# Side-chain replacements in an antibody Fv against antibiotic biosynthesis monooxygenase

The target was antibiotic biosynthesis monooxygenase from Planctomycetaceae.

Target sequence: MALSELHPLAQEVSAQLGDHQGEFHMLVRFQVRNEHGPQLLNAFKTPITETRKEEGNIGYRVVQLATSQETFVVLEHWRNLAALDSHLKQPYLATLLDNLEPILTEPPAVDVFIEK

Starting Fv, with heavy (H:) and light (L:) chains each numbered sequentially: VH: EVQLQQFGAELVKPGASVKISCKASGYTFTKYDMDWVKQSHGKSLEWIGDIYPGDGNTVYNQKFKGKATLTVDKSSSTAYMELRSLTSEDTAIYYCARGYKIRMDHWGQGTSVTVSS VL: DIVMTQSPSSLSVSAGEKVTMSCKSSQSLFNLVYNKNFLAWYQQKPGQPPKLLISGASNRYSGVPDRFTGSGSGTDFTLTISSVQAEDLAVYYCQNQYSRVPTFGAGTKLELK

The predicted pose of the binder on its target:
Amino acid sequence: MALSELHPLAQEVSAQLGDHQGEFHMLVRFQVRNEHGPQLLNAFKTPITETRKEEGNIGYRVVQLATSQETFVVLEHWRNLAALDSHLKQPYLATLLDNLEPILTEPPAVDVFIEK
Amino acid sequence: EVQLQQFGAELVKPGASVKISCKASGYTFTKYDMDWVKQSHGKSLEWIGDIYPGDGNTVYNQKFKGKATLTVDKSSSTAYMELRSLTSEDTAIYYCARGYKIRMDHWGQGTSVTVSS
Amino acid sequence: DIVMTQSPSSLSVSAGEKVTMSCKSSQSLFNLVYNKNFLAWYQQKPGQPPKLLISGASNRYSGVPDRFTGSGSGTDFTLTISSVQAEDLAVYYCQNQYSRVPTFGAGTKLELK
Repeated sequence: MALSELHPLAQEVSAQLGDHQGEFHMLVRFQVRNEHGPQLLNAFKTPITETRKEEGNIGYRVVQLATSQETFVVLEHWRNLAALDSHLKQPYLATLLDNLEPILTEPPAVDVFIEK
Repeated sequence: EVQLQQFGAELVKPGASVKISCKASGYTFTKYDMDWVKQSHGKSLEWIGDIYPGDGNTVYNQKFKGKATLTVDKSSSTAYMELRSLTSEDTAIYYCARGYKIRMDHWGQGTSVTVSS
Repeated sequence: DIVMTQSPSSLSVSAGEKVTMSCKSSQSLFNLVYNKNFLAWYQQKPGQPPKLLISGASNRYSGVPDRFTGSGSGTDFTLTISSVQAEDLAVYYCQNQYSRVPTFGAGTKLELK
């Protein structure tokens, strides 16, 4: 698949991975007001279930920062870039982002990691 | 119909405080952030802070900490901003604005605060 | 804080002409997760509050005429009015909606000759 056909986030991840092939991790941080924590967790129920069924997903967990009820991180582990690209194009991810947008206090932050 | 009602003018003396109001109607007050914005004559817009009426949490622009205090009264669907220790630099129009998915999508008419001796 | 720089500070044009104004941010306003730019444009007519025109850099708000077009990405944004009407006389502000502290540009004043 040509680079231009990848989801835009997958294109950026490809650029960060460079020549690295295979598995990688992502941390995606979401910030919400304290009142909205339960709403965020509810919105993730279907995406968690469906993502873990994807052939290319090795792990997908939503965690809360131990020192703040307003900070949630998605711990993601992917077999390769193509797996992430396929995931990013799923309808349930689009639905998730639509549900979260009104409760986020800032845009999500993404960090990409290569296991050492 | 979304409306944010502000009253048009306050004339105050240096050193005093003023509390201005923003009465919301046409929507569920507790589900939308309320932002406050300052506009000095001939100058750009400055964000003062916001308050979420659902839980009363506030965030302030550091420039306005100690100057402005944001509160709400849920029973009357009214947001308030108190400005303290007024100086001539506080002379401005002060707007309230609400937002949900799109921030500051509706604005009040503004309250003109004039600080003079 | 993200600094928003608008140019020019004023424009004087005839009705029916096309105008273009620039907004530049000191940091990228593009978010990869949402695949969008967190940039808004406001119109402020004399004696009125600001009125939302464009969100997400390019999405017209409800009721905004088609002659208003927002474009650009990252740090460079443009508002274009394809055929200026008398009612478009206003100051136009861009606003960073990326950071927790939203910041405004100094504005571009549009005048008719």

Every structure and every effect on binding described here came from a computer model's predictions, and none was measured.

1. The first replacement was L:F38Y in CDR-L1, where L:Phe38 rested against Pro107 in a loop of the target. The variant was predicted to perform better than the starting design and became the parent, the best design so far and the basis for further changes. L:Tyr38 lay against the same proline. Aromatic rings make good partners for proline, and tyrosine kept the ring while adding a hydroxyl. No new contact appeared to explain the gain.

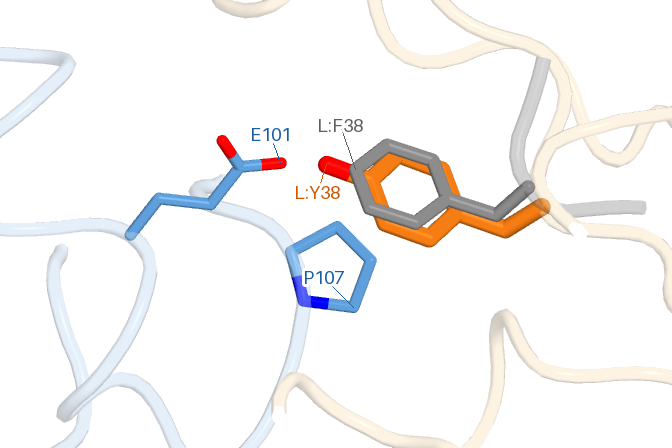
L:F38Y beside target Glu101 and Pro107, with the old side chain in gray, the new one in orange and the target's residues in blue. Throughout, dashed lines are the polar contacts of just the one model drawn; a bond that most other predictions lack is treated as absent in the text.

2. H:D50N removed a negative charge from CDR-H2. H:Asp50 had formed a salt bridge with target Arg33 in the starting design, but had no consistent partner in the parent. Next to the parent, the variant was predicted to bind about equally well, and it was not kept. H:Asn50 also made no lasting contact, which suggested that the charge here contributed little.

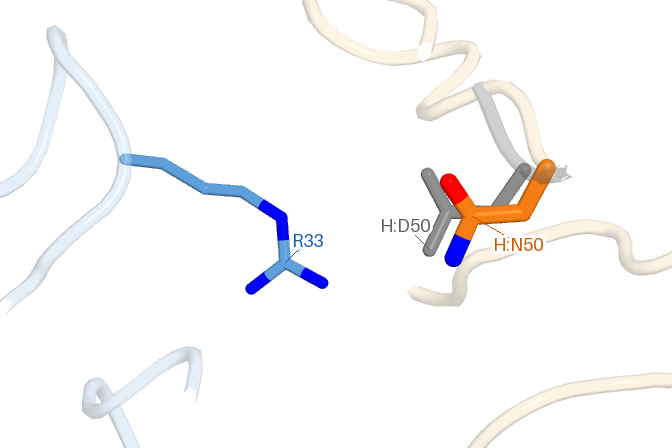
H:D50N, shown with target Arg33.

3. H:D50I + H:Y52W + L:Y38L changed both chains at once. H:Asp50 had no regular contact, and L:Tyr38 leaned on target Pro107. H:Tyr52 lay against target Arg33, Glu35 and His36, hydrogen bonding to the last two. Predicted affinity fell far below the parent's, and the variant was dropped. The model could not place it reliably on the target, so its contacts were unknown. Losing either tyrosine might have hurt, as might the isoleucine, but their effects could not be separated.

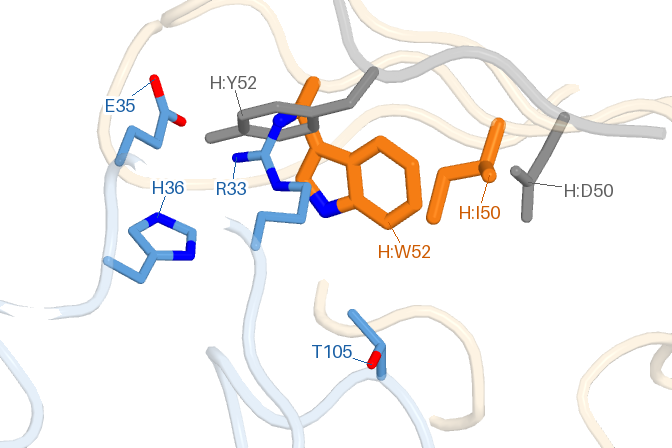
H:Y52W and H:D50I, shown with target Arg33, Glu35, His36 and Thr105.

4. L:N31L replaced a CDR-L1 asparagine that touched target Pro107 and hydrogen bonded to the backbone of Pro108. The change greatly weakened modelled binding and was discarded. No trustworthy binding geometry emerged. Leucine is close to asparagine in size, but its side chain cannot form hydrogen bonds. The link to the target's backbone had probably helped hold CDR-L1 in position.

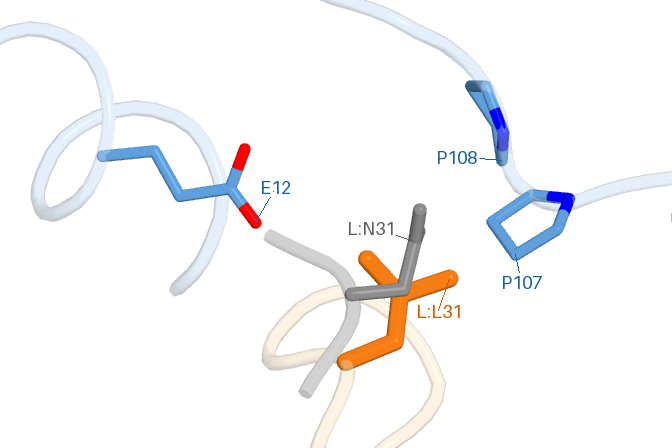
L:N31L, shown with target Glu12, Pro107 and Pro108.

5. H:I102F put an aromatic ring into CDR-H3, where H:Ile102 lay along target Thr105, Glu106 and Pro107. In the computational screen, it was predicted to leave binding essentially unchanged, so the isoleucine stayed. H:Phe102 touched the same stretch of loop and also reached Leu104. The site apparently had room for a larger hydrophobic group, but covering more of the loop brought no clear benefit.

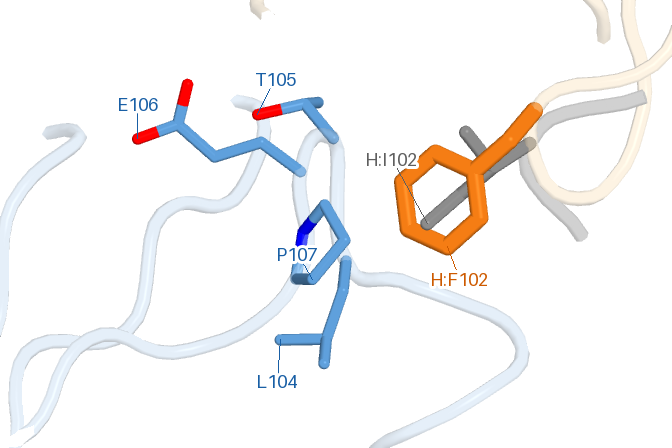
H:I102F, shown with target Leu104, Thr105, Glu106 and Pro107.

6. L:Y38G removed the side chain that sat against target Pro107. The variant's computed affinity was far lower than the parent's, and it was set aside. L:Gly38 had no persistent contact with the target. The likely cost was the loss of the surface that supported the proline, although glycine may also have loosened the binder's own backbone.

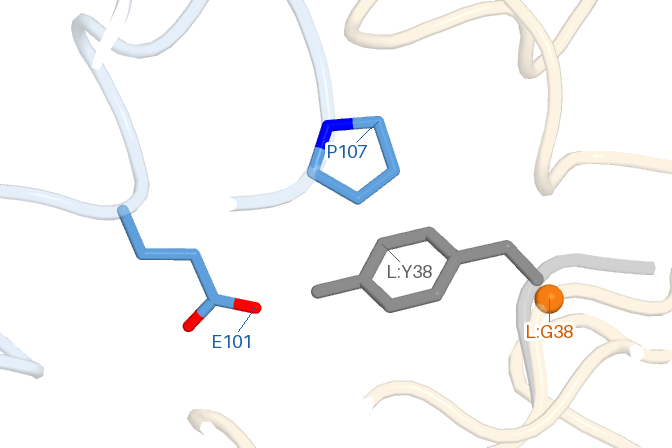
L:Y38G, shown with target Glu101 and Pro107.

7. L:Y38R exchanged the same ring next to target Pro107 for a long, positively charged side chain. Against the target, this variant was predicted to perform far worse than the parent, which was retained. Its placement was too uncertain to interpret, leaving no evidence that arginine could make use of the target's nearby Glu101. Taken with the phenylalanine, tyrosine and glycine results, this suggested that the position needed an aromatic face and that bulk alone was not enough.

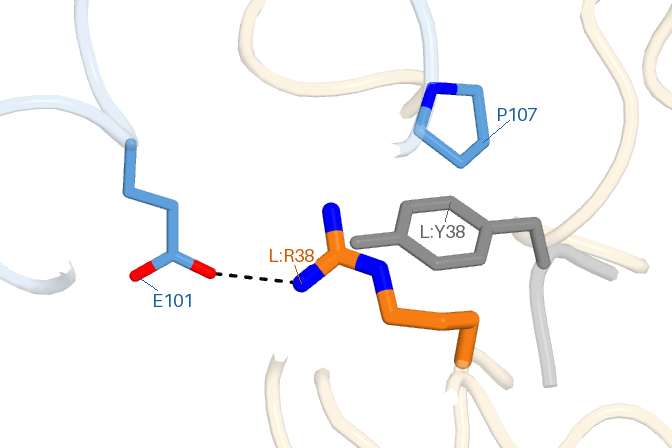
L:Y38R, shown with target Glu101 and Pro107.

8. L:Y34W enlarged a CDR-L1 residue that nestled among target Leu97, Glu101, Leu104 and Pro108. L:Tyr34 also hydrogen bonded to the backbone of Leu97 and Glu101, both in a helix. The variant was expected to bind much more weakly than the parent and went no further. The model found no dependable arrangement for the complex. Tryptophan is wider than tyrosine and has no hydroxyl, so it probably could not reproduce the close fit and backbone hydrogen bonding together.

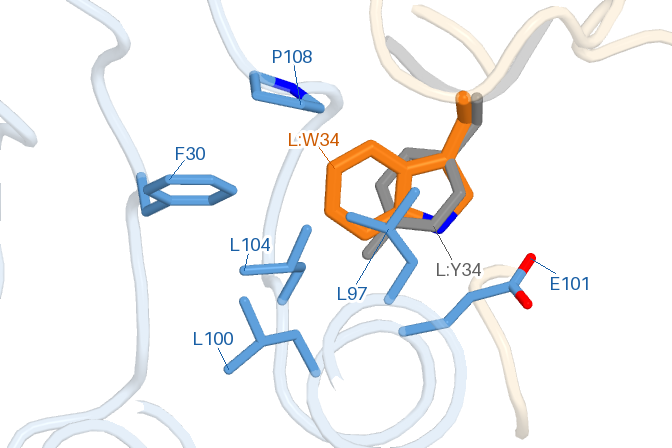
L:Y34W, shown with target Phe30, Leu97, Leu100, Glu101, Leu104 and Pro108.

9. L:N35L changed the neighboring CDR-L1 residue, an asparagine touching Pro8 in a helix near the target's N terminus. Predicted affinity increased, and this variant became the parent. L:Leu35 contacted both His7 and Pro8 of the target, and L:Leu32 now reached Pro8 as well. A nonpolar side chain plausibly suited the proline ring better than an amide did. The same substitution had fared very differently at L:Asn31, perhaps because that asparagine hydrogen bonded to the target and this one did not.

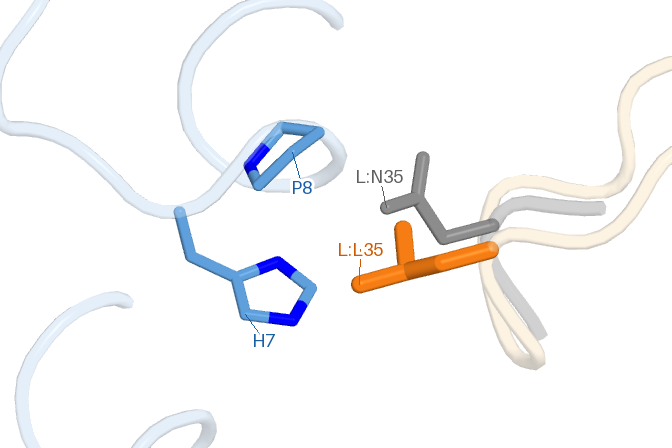
L:N35L, shown with target His7 and Pro8.

10. L:L32Y replaced the CDR-L1 leucine that lay across target Pro8, Leu9 and Glu12. Modelled binding stayed about where it was, and the leucine was kept. L:Tyr32 still met Leu9 and Glu12 but no longer touched Pro8. This face of the helix seemed to accept either side chain, and the tyrosine hydroxyl found no hydrogen-bonding partner on the target.

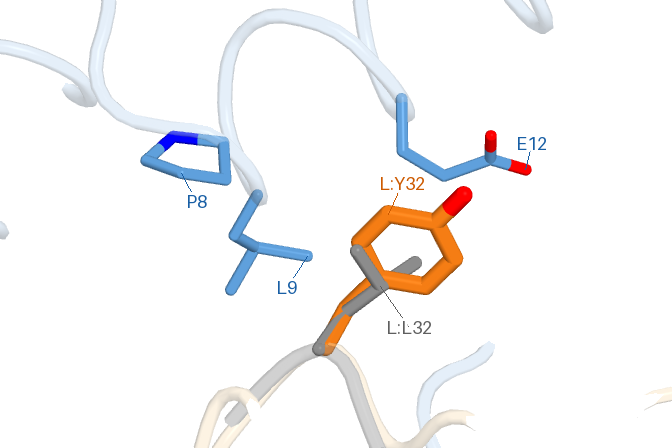
L:L32Y, shown with target Pro8, Leu9 and Glu12.

11. L:V33M + L:Y34V + L:Y38V altered much of CDR-L1. L:Val33 had touched target Leu97 and Pro108, L:Tyr34 had bonded to the helix backbone at Leu97 and Glu101, and L:Tyr38 had supported Pro107. The combination was predicted to weaken binding sharply and was not carried forward. It gave no credible model of the complex. Valine supplies neither a ring nor a hydroxyl, so the result fitted the earlier sensitivity of both tyrosine positions. No single replacement could be blamed, however, and the methionine's own effect remained unknown.

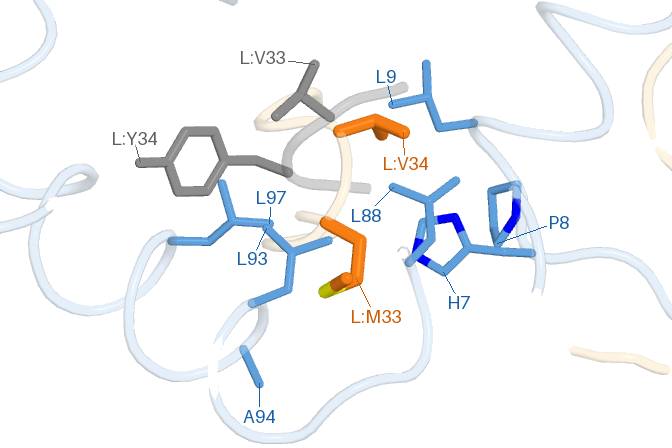
L:Y34V and L:V33M, shown with target His7, Pro8, Leu9, Leu88, Leu93, Ala94 and Leu97.

12. H:G54K + H:N57K + L:P102I added lysines to CDR-H2 and replaced a proline in CDR-L3. H:Asn57 only grazed target Glu70, while H:Gly54 and L:Pro102 had no stable contact with the target. The variant's computed affinity was higher than the parent's, and all three replacements were carried forward. H:Lys54 lay against target Glu35 and formed a salt bridge with it, while H:Lys57 formed one with Glu70. L:Ile102 stayed out of steady contact. Elsewhere, H:Lys101 gained a hydrogen bond to the backbone of target Glu101, and H:Lys31 lost a salt bridge with Glu35. Matching positive charges to the target's glutamates was a plausible source of the gain, though none of the replacements was tested alone.

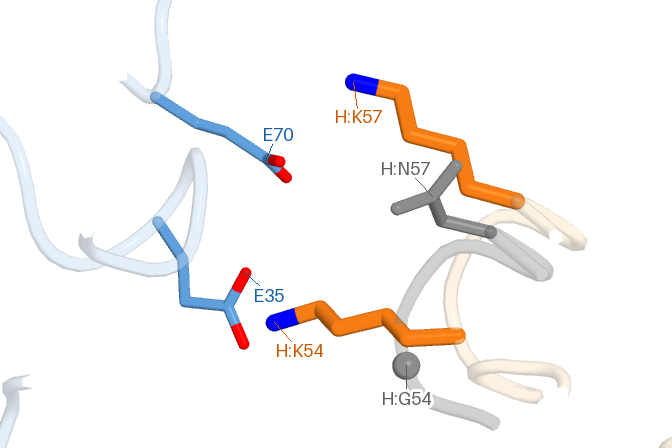
H:N57K and H:G54K, shown with target Glu35 and Glu70.

13. H:Y52M replaced the CDR-H2 tyrosine that, in this parent, rested on target Arg33 and Glu35 and hydrogen bonded to Glu35. The variant was predicted to perform worse than the parent and was not adopted. H:Met52 touched only Arg33. The salt bridges from H:Lys54 and H:Lys57 disappeared too, along with the hydrogen bond from H:Lys101 to the target's backbone. The rigid ring and its hydroxyl may have positioned the heavy chain for these interactions in a way that flexible methionine could not.

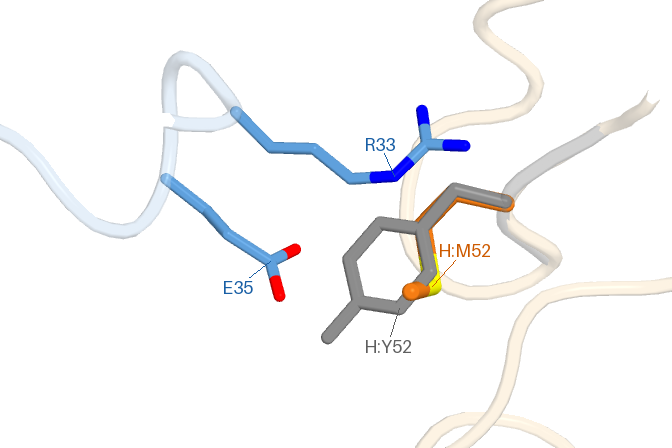
H:Y52M with target Arg33 and Glu35, the old binder laid onto the new pose.

14. H:D55G + L:Y34R + L:Y98N involved CDR-H2, CDR-L1 and CDR-L3. H:Asp55 sat near the similarly charged target Glu70, L:Tyr34 bonded to the backbone of Leu97 and Glu101, and L:Tyr98 lay against Pro107. Next to the parent, the variant was predicted to bind worse, and the parent stood. H:Gly55 made no regular contact, and L:Asn98 only brushed Pro107. L:Arg34 still touched Leu97 and Pro108 and formed a salt bridge with Glu101, but lacked the backbone hydrogen bonds and the Leu104 contact. H:Lys101 also gained a salt bridge with Glu101 while losing touch with target Pro102. L:Lys36 lost its bridge to Glu101, and L:Arg100 came to rest against Glu106. The new charge pairs and any relief of repulsion apparently did not offset the lost contacts, although the individual contributions were unresolved.

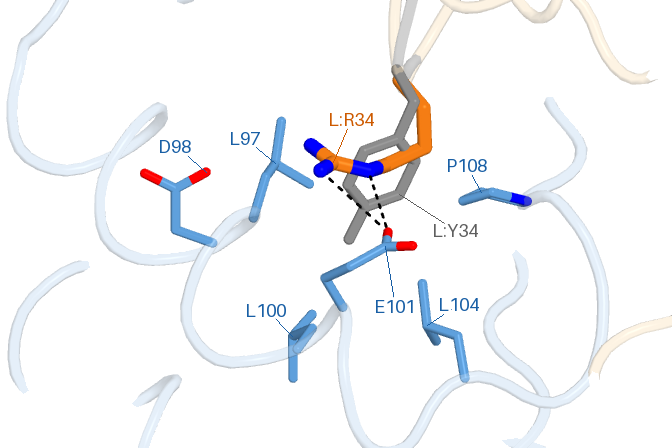
L:Y34R, shown with target Leu97, Asp98, Leu100, Glu101, Leu104 and Pro108.

The best design overall was variant 12, carrying L:F38Y + L:N35L + H:G54K + H:N57K + L:P102I. It was predicted to bind far better than the starting Fv, and its interface was modelled with confidence.

Final sequences: VH: EVQLQQFGAELVKPGASVKISCKASGYTFTKYDMDWVKQSHGKSLEWIGDIYPKDGKTVYNQKFKGKATLTVDKSSSTAYMELRSLTSEDTAIYYCARGYKIRMDHWGQGTSVTVSS VL: DIVMTQSPSSLSVSAGEKVTMSCKSSQSLFNLVYLKNYLAWYQQKPGQPPKLLISGASNRYSGVPDRFTGSGSGTDFTLTISSVQAEDLAVYYCQNQYSRVITFGAGTKLELK

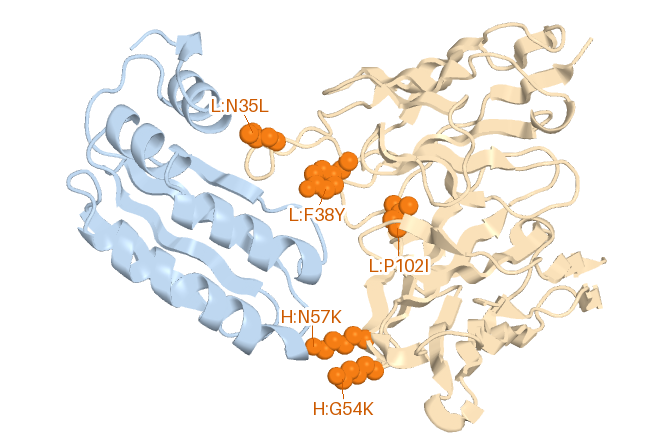
The final complex, with the target in pale blue, the binder in pale orange and the side chains that differ from the start as orange spheres.

For this target, the predictions favored a closely fitted CDR-L1. They called for an aromatic ring at L:38 against target Pro107, with tyrosine ahead of phenylalanine, and for asparagine at L:31 to bond to the backbone of Pro108. Tyrosine at L:34 combined a snug fit with hydrogen bonds to the backbone of Leu97 and Glu101, and leucine at L:35 suited His7 and Pro8. On the heavy chain, the predictions favored tyrosine at H:52 against target Arg33 and Glu35. Lysines at H:54 and H:57 complemented Glu35 and Glu70, though they were supported only as part of a combined change.

H:50, H:102 and L:32 each tolerated the single replacement tried there, without a predicted gain. The changes to avoid were those that removed the ring at L:38, widened the side chain at L:34, or gave up the hydrogen bonds that L:Asn31, L:Tyr34 and H:Tyr52 made to the target.